Biochemist: The target is a bacterial UPF0175 family protein: MIATSDLVVPKEFLASAGMSEDEMRIDLAVHLYATGRLSMGKARELAGLDVISFQKEMKKRNVYHSYDVEEFKKDLETLERIRPKMNDDRSQ

The starting minibinder is: SSELMDRLVDFLKEVQFTDMTPEEILEEGLKIINEYKDKENPLYVREVLIYFLKYLINQRGMDAEKIIDILVKDEELGLDEKEAKSIIEAVFDL

Predicted starting complex, target first:
Amino acid sequence: MIATSDLVVPKEFLASAGMSEDEMRIDLAVHLYATGRLSMGKARELAGLDVISFQKEMKKRNVYHSYDVEEFKKDLETLERIRPKMNDDRSQ
Amino acid sequence: SSELMDRLVDFLKEVQFTDMTPEEILEEGLKIINEYKDKENPLYVREVLIYFLKYLINQRGMDAEKIIDILVKDEELGLDEKEAKSIIEAVFDL
């Protein structure tokens, strides 16, 4: 483990942004999750939120990538490429 | 392609032209998925469920709390709250 100092955001920047410490922590956590830098578990830990509350914060910020039926179909087609192993096990 | 995949994809294609709520979509999709839970590899069925929930969350804006409630109330799935939360966490890490 590399020893480093915690990140500190000086209070004048929070005041200028009109944000509480909790709001800043949640914004950071949601951004890091949404950009693929943190897993859901780590992002929730940083935000101090359970999964239900974290999802609500993501909805407020509109950070969800759209996911239509054609994308769903493509993901299932990808899943089907690995499916023969699963189906072989099941058919036993 | 599996019959489960074909059925679920066809269902969601038709849903786009209806006024079904996300809750109704989930409940009807679960009926389809439950038809195959004893006919397919359980891991495959679980992954199909996870991607189906991704559609509901990302495209239809469904609340995770409502999803968990519906999953736990589905007697055929047999999930407890911990297991349903684990599935939701898996959706977010896709």

Structural biologist: All structures and changes in binding here are computed predictions, not measurements.

Biochemist: What happens when the binder takes K13Y, K54R and G61H?

Structural biologist: Predicted affinity increases, and this variant becomes the incumbent, the design to beat. Binder Lys13 sits near the target's like-charged Lys73, whereas tyrosine packs on target Val69 and Glu70 and hydrogen-bonds to the latter. Arg54 adds a salt bridge to target Asp75, and His61 reaches target Tyr64. Any of these could help.

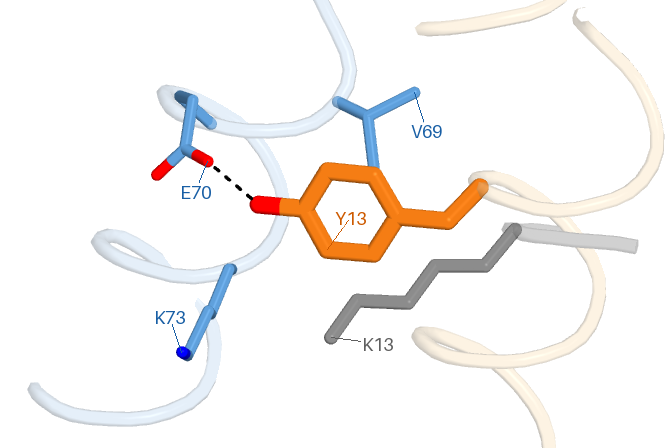
K13Y beside target Val69, Glu70 and Lys73, with the old side chain gray, the new one orange and target residues blue. Here and below, any dashes link polar atoms that lie close in one sampled model; some don't hold up in repeat predictions, and the text doesn't count them.

Biochemist: How about L8A, Y13V and A64V?

Structural biologist: Predicted affinity is about the same, so the incumbent stays. In the binder's first helix, Ala8 still touches target Phe72, while Val13 gives up the hydrogen bond to target Glu70, which appears dispensable. Val64 meets target Gln55 much as alanine does.

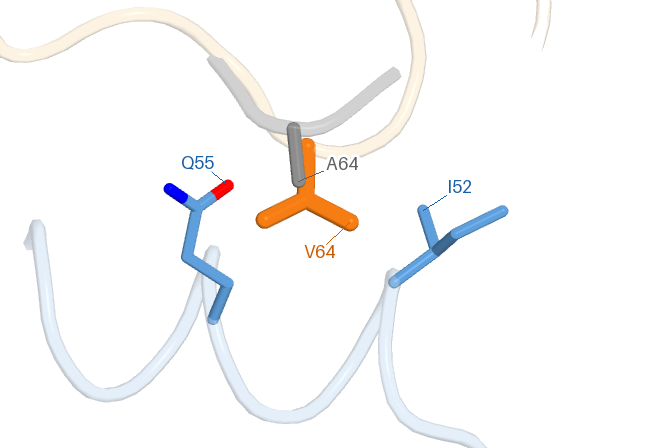
A64V with target Ile52 and Gln55.

Biochemist: And V15S, Y51R and N58Q?

Structural biologist: These are expected to enhance affinity, and all are carried forward. In the binder's third helix, Arg51 keeps tyrosine's packing on target Phe72, Asp75 and Leu76 and extends to Leu79. Gln58 retains the hydrogen bond to the target's His65 backbone and adds packing on Tyr67. Longer reach may help at both sites; position 15 makes no lasting contact.

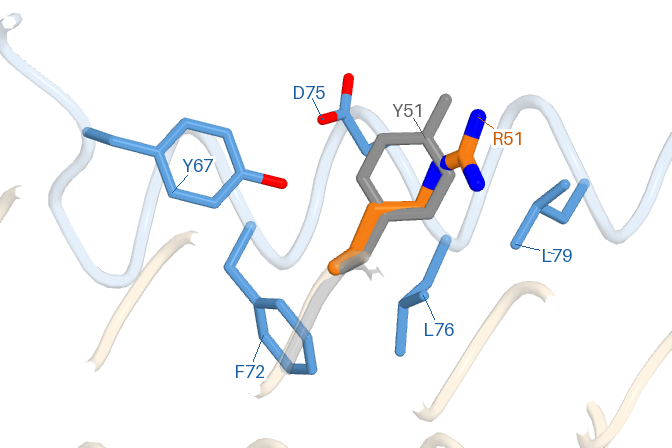
Y51R among target Tyr67, Phe72, Asp75, Leu76 and Leu79.

Biochemist: What do Y44E, V48L and Y55S do?

Structural biologist: Predicted affinity falls sharply, and no reliable complex emerges. In the incumbent, Tyr44 lies against target Leu79, Glu80 and Arg83, Val48 against Leu76, and Tyr55 against Tyr67, Asp68 and Val69. Removing both aromatic rings probably strips away important packing, though the leucine may contribute.

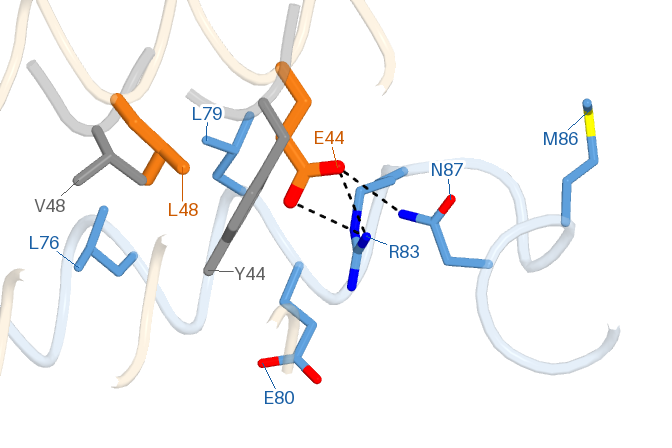
Y44E and V48L near target Leu76, Leu79, Glu80 and Arg83.

Biochemist: Take L8F, D38F and E47D.

Structural biologist: Predicted affinity hardly moves. Binder Phe8 packs on target Phe72 as leucine does, and position 38 stays out of the interface. The shorter Asp47 keeps target Leu79 but loses Met86, apparently at little cost.

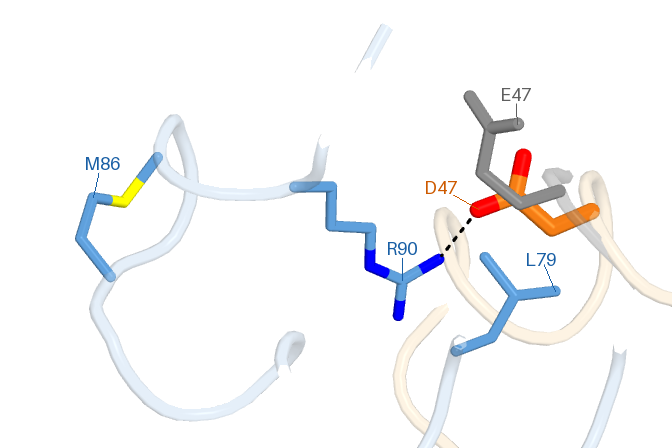
E47D with target Leu79, Met86 and Arg90.

Biochemist: What about S2H, M62Y and E89G?

Structural biologist: They are predicted to impair binding severely. Binder Ser2 hydrogen-bonds to target Glu80, whereas histidine only packs there. Gly89 loses the salt bridge to target Arg44 and the packing on Val51, and glycine may also loosen the binder's fifth helix. Tyr62 preserves the backbone bond to target Gln55, so I suspect the other edits more.

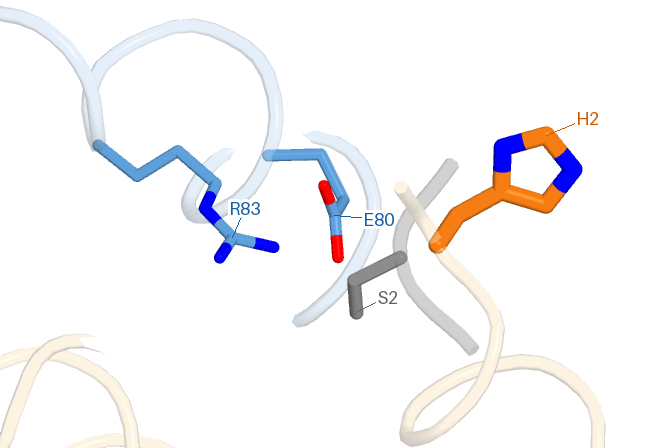
S2H beside target Glu80 and Arg83.

Biochemist: How do N41D, F52Y and Y55D fare?

Structural biologist: Predicted affinity is far lower, and the binder's placement becomes uncertain. The incumbent's Asn41 bonds to the target's Met86 backbone, and its Phe52 packs on target Phe72. Replacing Tyr55 with aspartate would trade a broad ring for a negative charge near target Asp68. That is a plausible cause, though not an isolated one.

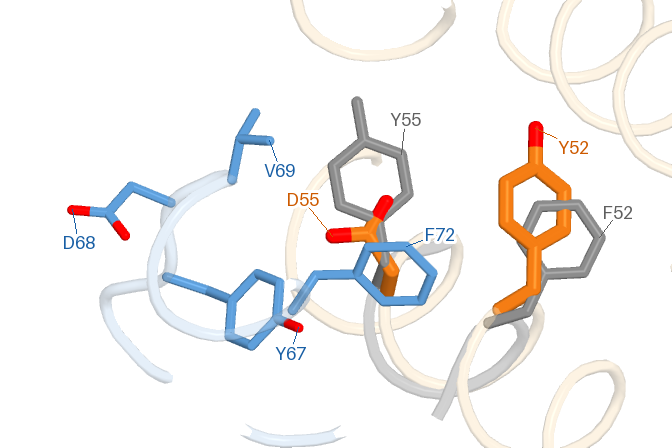
Y55D and F52Y with target Tyr67, Asp68, Val69 and Phe72.

Biochemist: Suppose the edits are Q16A, N41H and Q58T.

Structural biologist: A large drop in affinity is predicted. Binder Ala16 no longer reaches target Val69, and His41 exchanges the backbone bond to target Met86 for packing on Asn87. Thr58 shifts to target Tyr64, losing both His65 and Tyr67, perhaps because it is too short to span that loop.

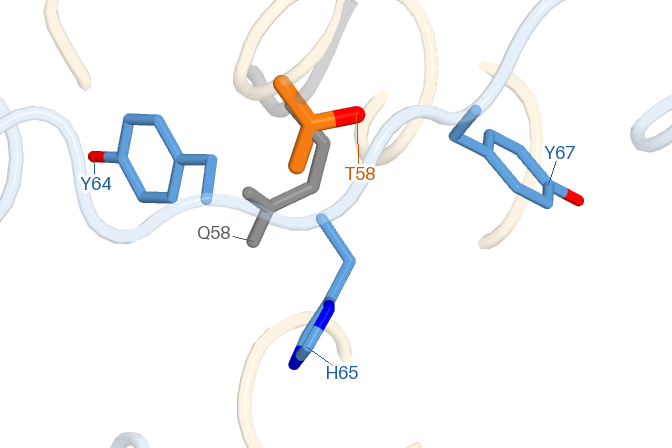
Q58T against target Tyr64, His65 and Tyr67.

Biochemist: And L12F, E40K and E47S?

Structural biologist: Predicted affinity decreases. Binder Lys40 forfeits the salt bridge to target Arg83, and Ser47 loses target Met86. Phe12 keeps leucine's partners, target Val69 and Phe72, but binder Arg51 and Phe52 lose some packing nearby, so the larger ring may crowd that patch.

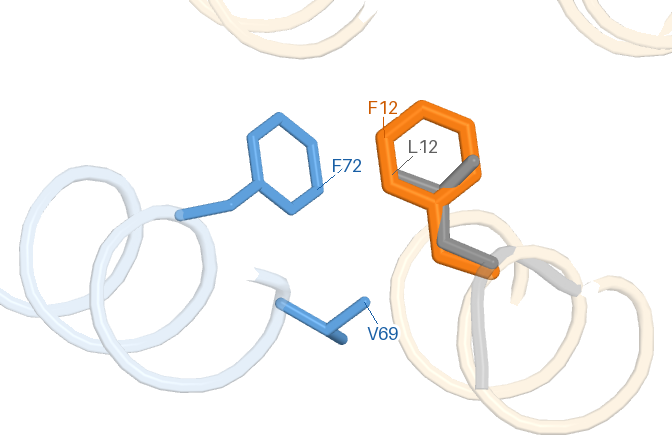
L12F with target Val69 and Phe72.

Biochemist: What comes of K37W, Q59W and K85E?

Structural biologist: They are expected to reduce affinity greatly, leaving no dependable model of the complex. Tryptophan may be too bulky where binder Gln59 fits against target Tyr67 and Asp68. Binder Lys85 pairs with target Asp50, which glutamate would probably repel. Lys37 has no regular target partner.

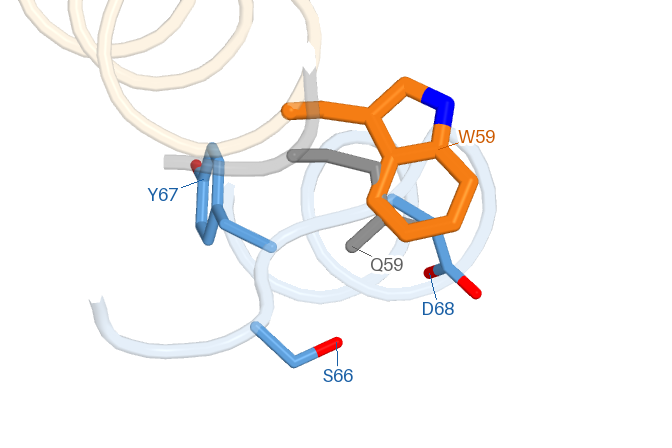
Q59W near target Ser66, Tyr67 and Asp68.

Biochemist: Consider K39E, N41H and D93E.

Structural biologist: Predicted affinity is essentially unchanged. Binder His41 packs on target Pro84 and Met86 in place of the backbone bond, Glu39 grazes Met86, and Glu93 drops a marginal contact with target Met40. Since histidine is tolerated here, the earlier loss with N41H more likely comes from Q16A or Q58T.

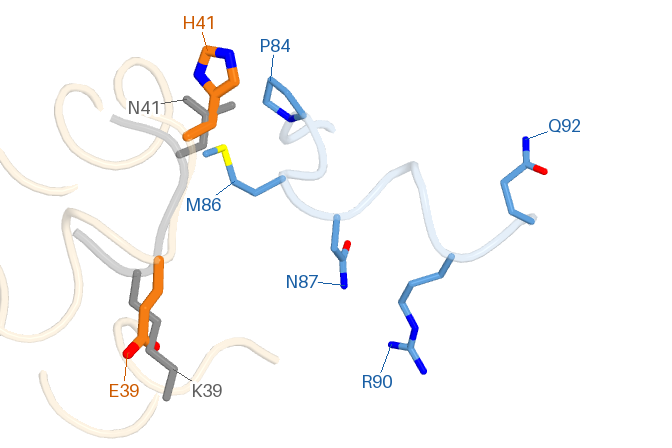
N41H and K39E near target Pro84, Met86, Asn87 and Arg90.

Biochemist: What about Y13R, P42V and F92E?

Structural biologist: Predicted affinity is much lower. Binder Phe92 nestles among target Met40, Val51, Gln55 and Met58. Glutamate gains a salt bridge to target Arg44 but abandons Gln55 and Met58, probably a poor trade in a largely hydrophobic site. Arg13 pairs with target Glu70 yet restores a positive charge beside Lys73. Position 42 stays clear of the target.

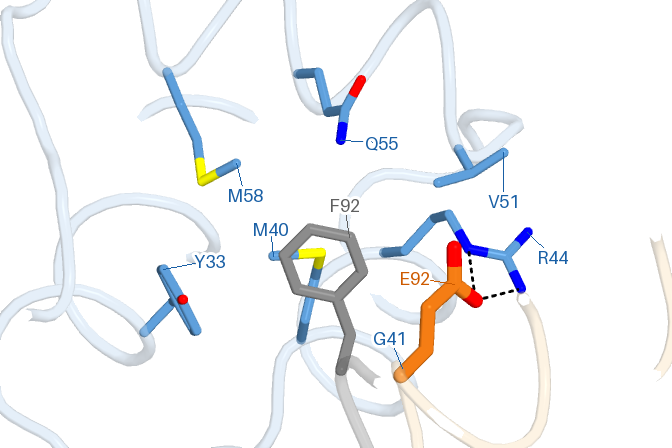
F92E among target Met40, Arg44, Val51, Gln55 and Met58.

Biochemist: How about E47M, V48Q and Q58Y?

Structural biologist: This combination is predicted to impair binding. Binder Tyr58 gains a hydrogen bond to target Tyr33 but loses the one to the His65 backbone. Gln48 puts a polar group against target Leu76, which may be costly, and Met47 keeps only target Leu79.

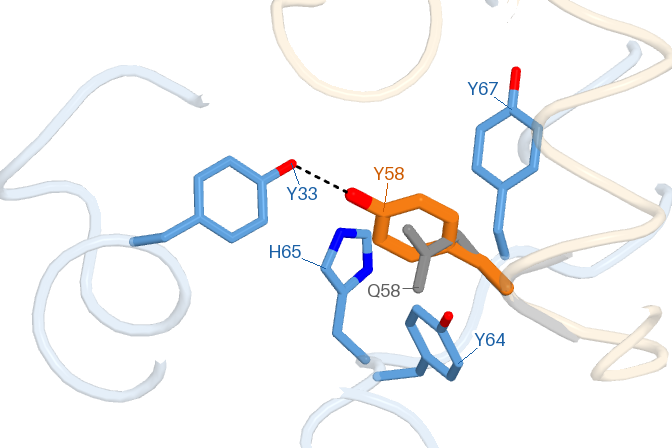
Q58Y with target Tyr33, Tyr64, His65 and Tyr67.

Biochemist: And L43K with R54V?

Structural biologist: Affinity is predicted to stay level. Binder Lys43 packs on target Met86, which leucine only brushes. Val54 keeps target Tyr67 but loses the salt bridge to Asp75. That bridge seems optional, unless new hydrogen bonds elsewhere compensate.

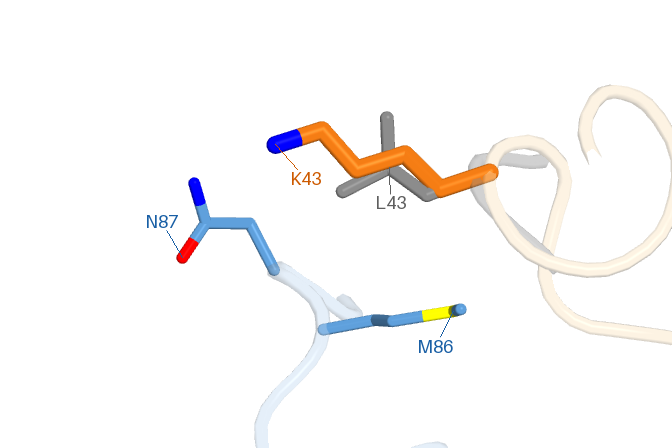
L43K beside target Met86 and Asn87.

Biochemist: What do Q58F and H61V give?

Structural biologist: Lower predicted affinity. Binder Phe58 packs on target Tyr64 and His65, but its ring cannot hydrogen-bond to the His65 backbone, and it loses Tyr67. Val61 still touches target Tyr64 and adds packing on Lys59, making position 58 the likelier cause.

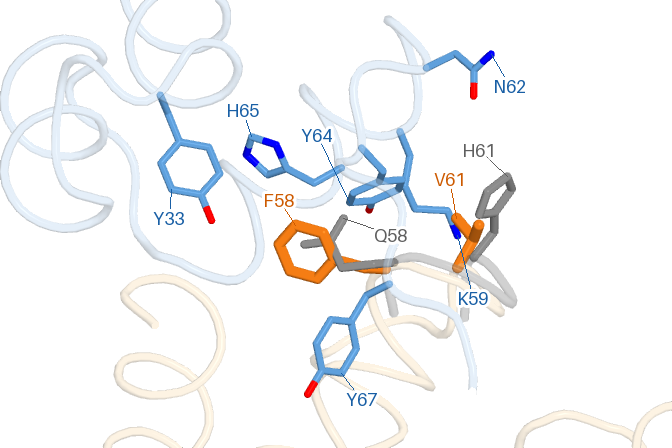
Q58F and H61V near target Lys59, Tyr64, His65 and Tyr67.

Biochemist: Take L8K, L43D and Q58V.

Structural biologist: Predicted affinity decreases steeply. Binder Val58 keeps the packing on target His65 and Tyr67 but lacks the backbone bond, like every replacement for Gln58 so far. Lys8 brings a charge against target Phe72, where nonpolar residues are tolerated. Asp43 remains marginal at target Met86.

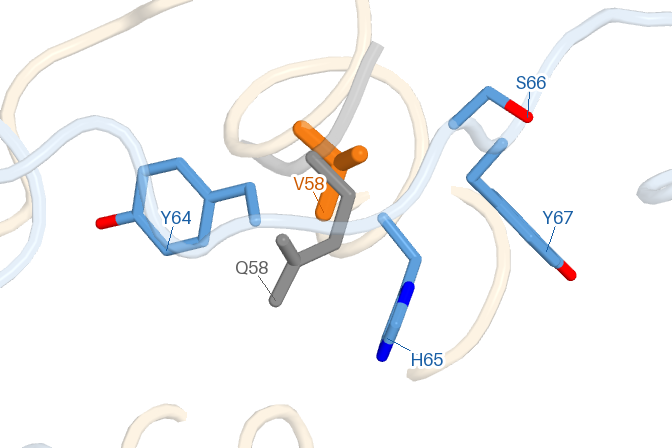
Q58V against target Tyr64, His65, Ser66 and Tyr67.

Biochemist: What happens with L8M and Q59E?

Structural biologist: There is no appreciable change in predicted affinity. Binder Met8 offers another nonpolar surface to target Phe72. Glu59 keeps glutamine's packing on target Tyr67 and Asp68, suggesting that shape matters more than charge here.

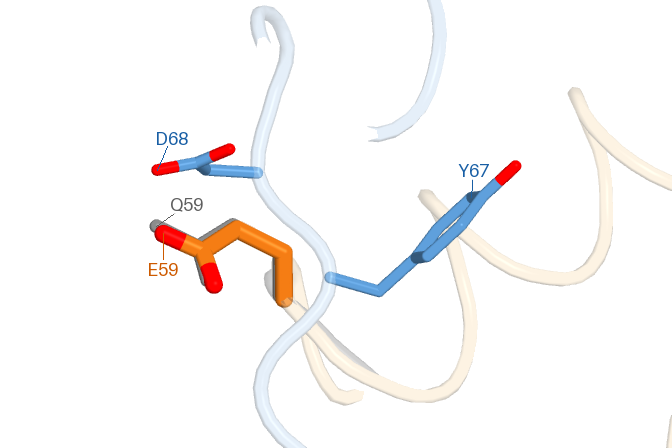
Q59E with target Tyr67 and Asp68.

Biochemist: And S1I, E40R and K85T?

Structural biologist: Predicted affinity holds steady. Binder Arg40 swaps the salt bridge to target Arg83 for a hydrogen bond to Asn87, Thr85 gives up target Asp50, and Ile1 loses a faint contact with target Glu80. Neither salt bridge looks essential.

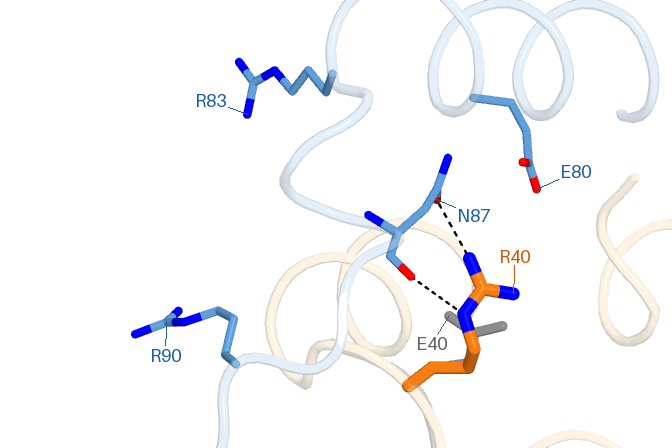
E40R near target Glu80, Arg83, Asn87 and Arg90.

Biochemist: How do E47A and K85I fare?

Structural biologist: Predicted affinity is higher, and this variant replaces the incumbent. Binder Ala47 keeps target Leu79 but loses Met86, while Ile85 loses the salt bridge to target Asp50 and only skims Val51. The contacts do not explain the gain. Shedding charges beside nonpolar surfaces might help, as might alanine's preference for helices.

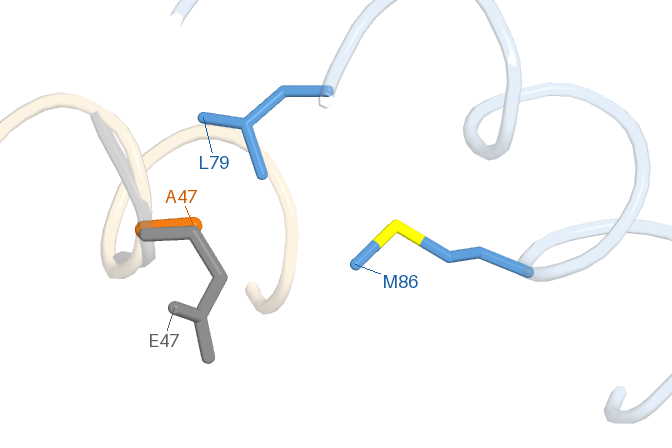
E47A with target Leu79 and Met86.

Biochemist: Which design comes out best overall?

Structural biologist: That one, carrying K13Y, V15S, E47A, Y51R, K54R, N58Q, G61H and K85I. Its predicted affinity is far higher than the starting design's, and its interface is modelled with confidence: SSELMDRLVDFLYESQFTDMTPEEILEEGLKIINEYKDKENPLYVRAVLIRFLRYLIQQRHMDAEKIIDILVKDEELGLDEKEAISIIEAVFDL

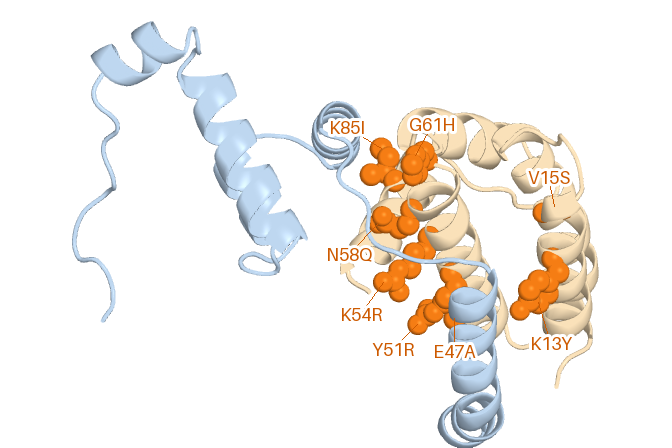
The final complex, with the target pale blue, the binder pale orange and side chains that differ from the start as orange spheres.

Biochemist: So what does this target want from a binder?

Structural biologist: The predictions favor broad packing along the target helix from Val69 to Arg83. Binder Leu8, Leu12, Val48 and Phe52 supply nonpolar surface, Arg51 lays its long chain across it, and Tyr44 and Tyr55 flank the patch. At the neighboring target loop, glutamine at binder position 58 combines packing with a hydrogen bond to the His65 backbone. Further along, binder Phe92 fills the site around target Met40, Val51 and Met58, with Glu89 beside it. Uncharged residues are favored at binder positions 13, 47 and 85, while several salt bridges appear expendable.

The predictions argue against replacing Tyr44, Tyr55 or Phe92 with small or acidic residues, putting branched or aromatic side chains at 58, or placing charge at 8. Extra bulk at 12 or 59 and glycine at 89 also look risky. Because the edits come in groups, each of these preferences remains an inference.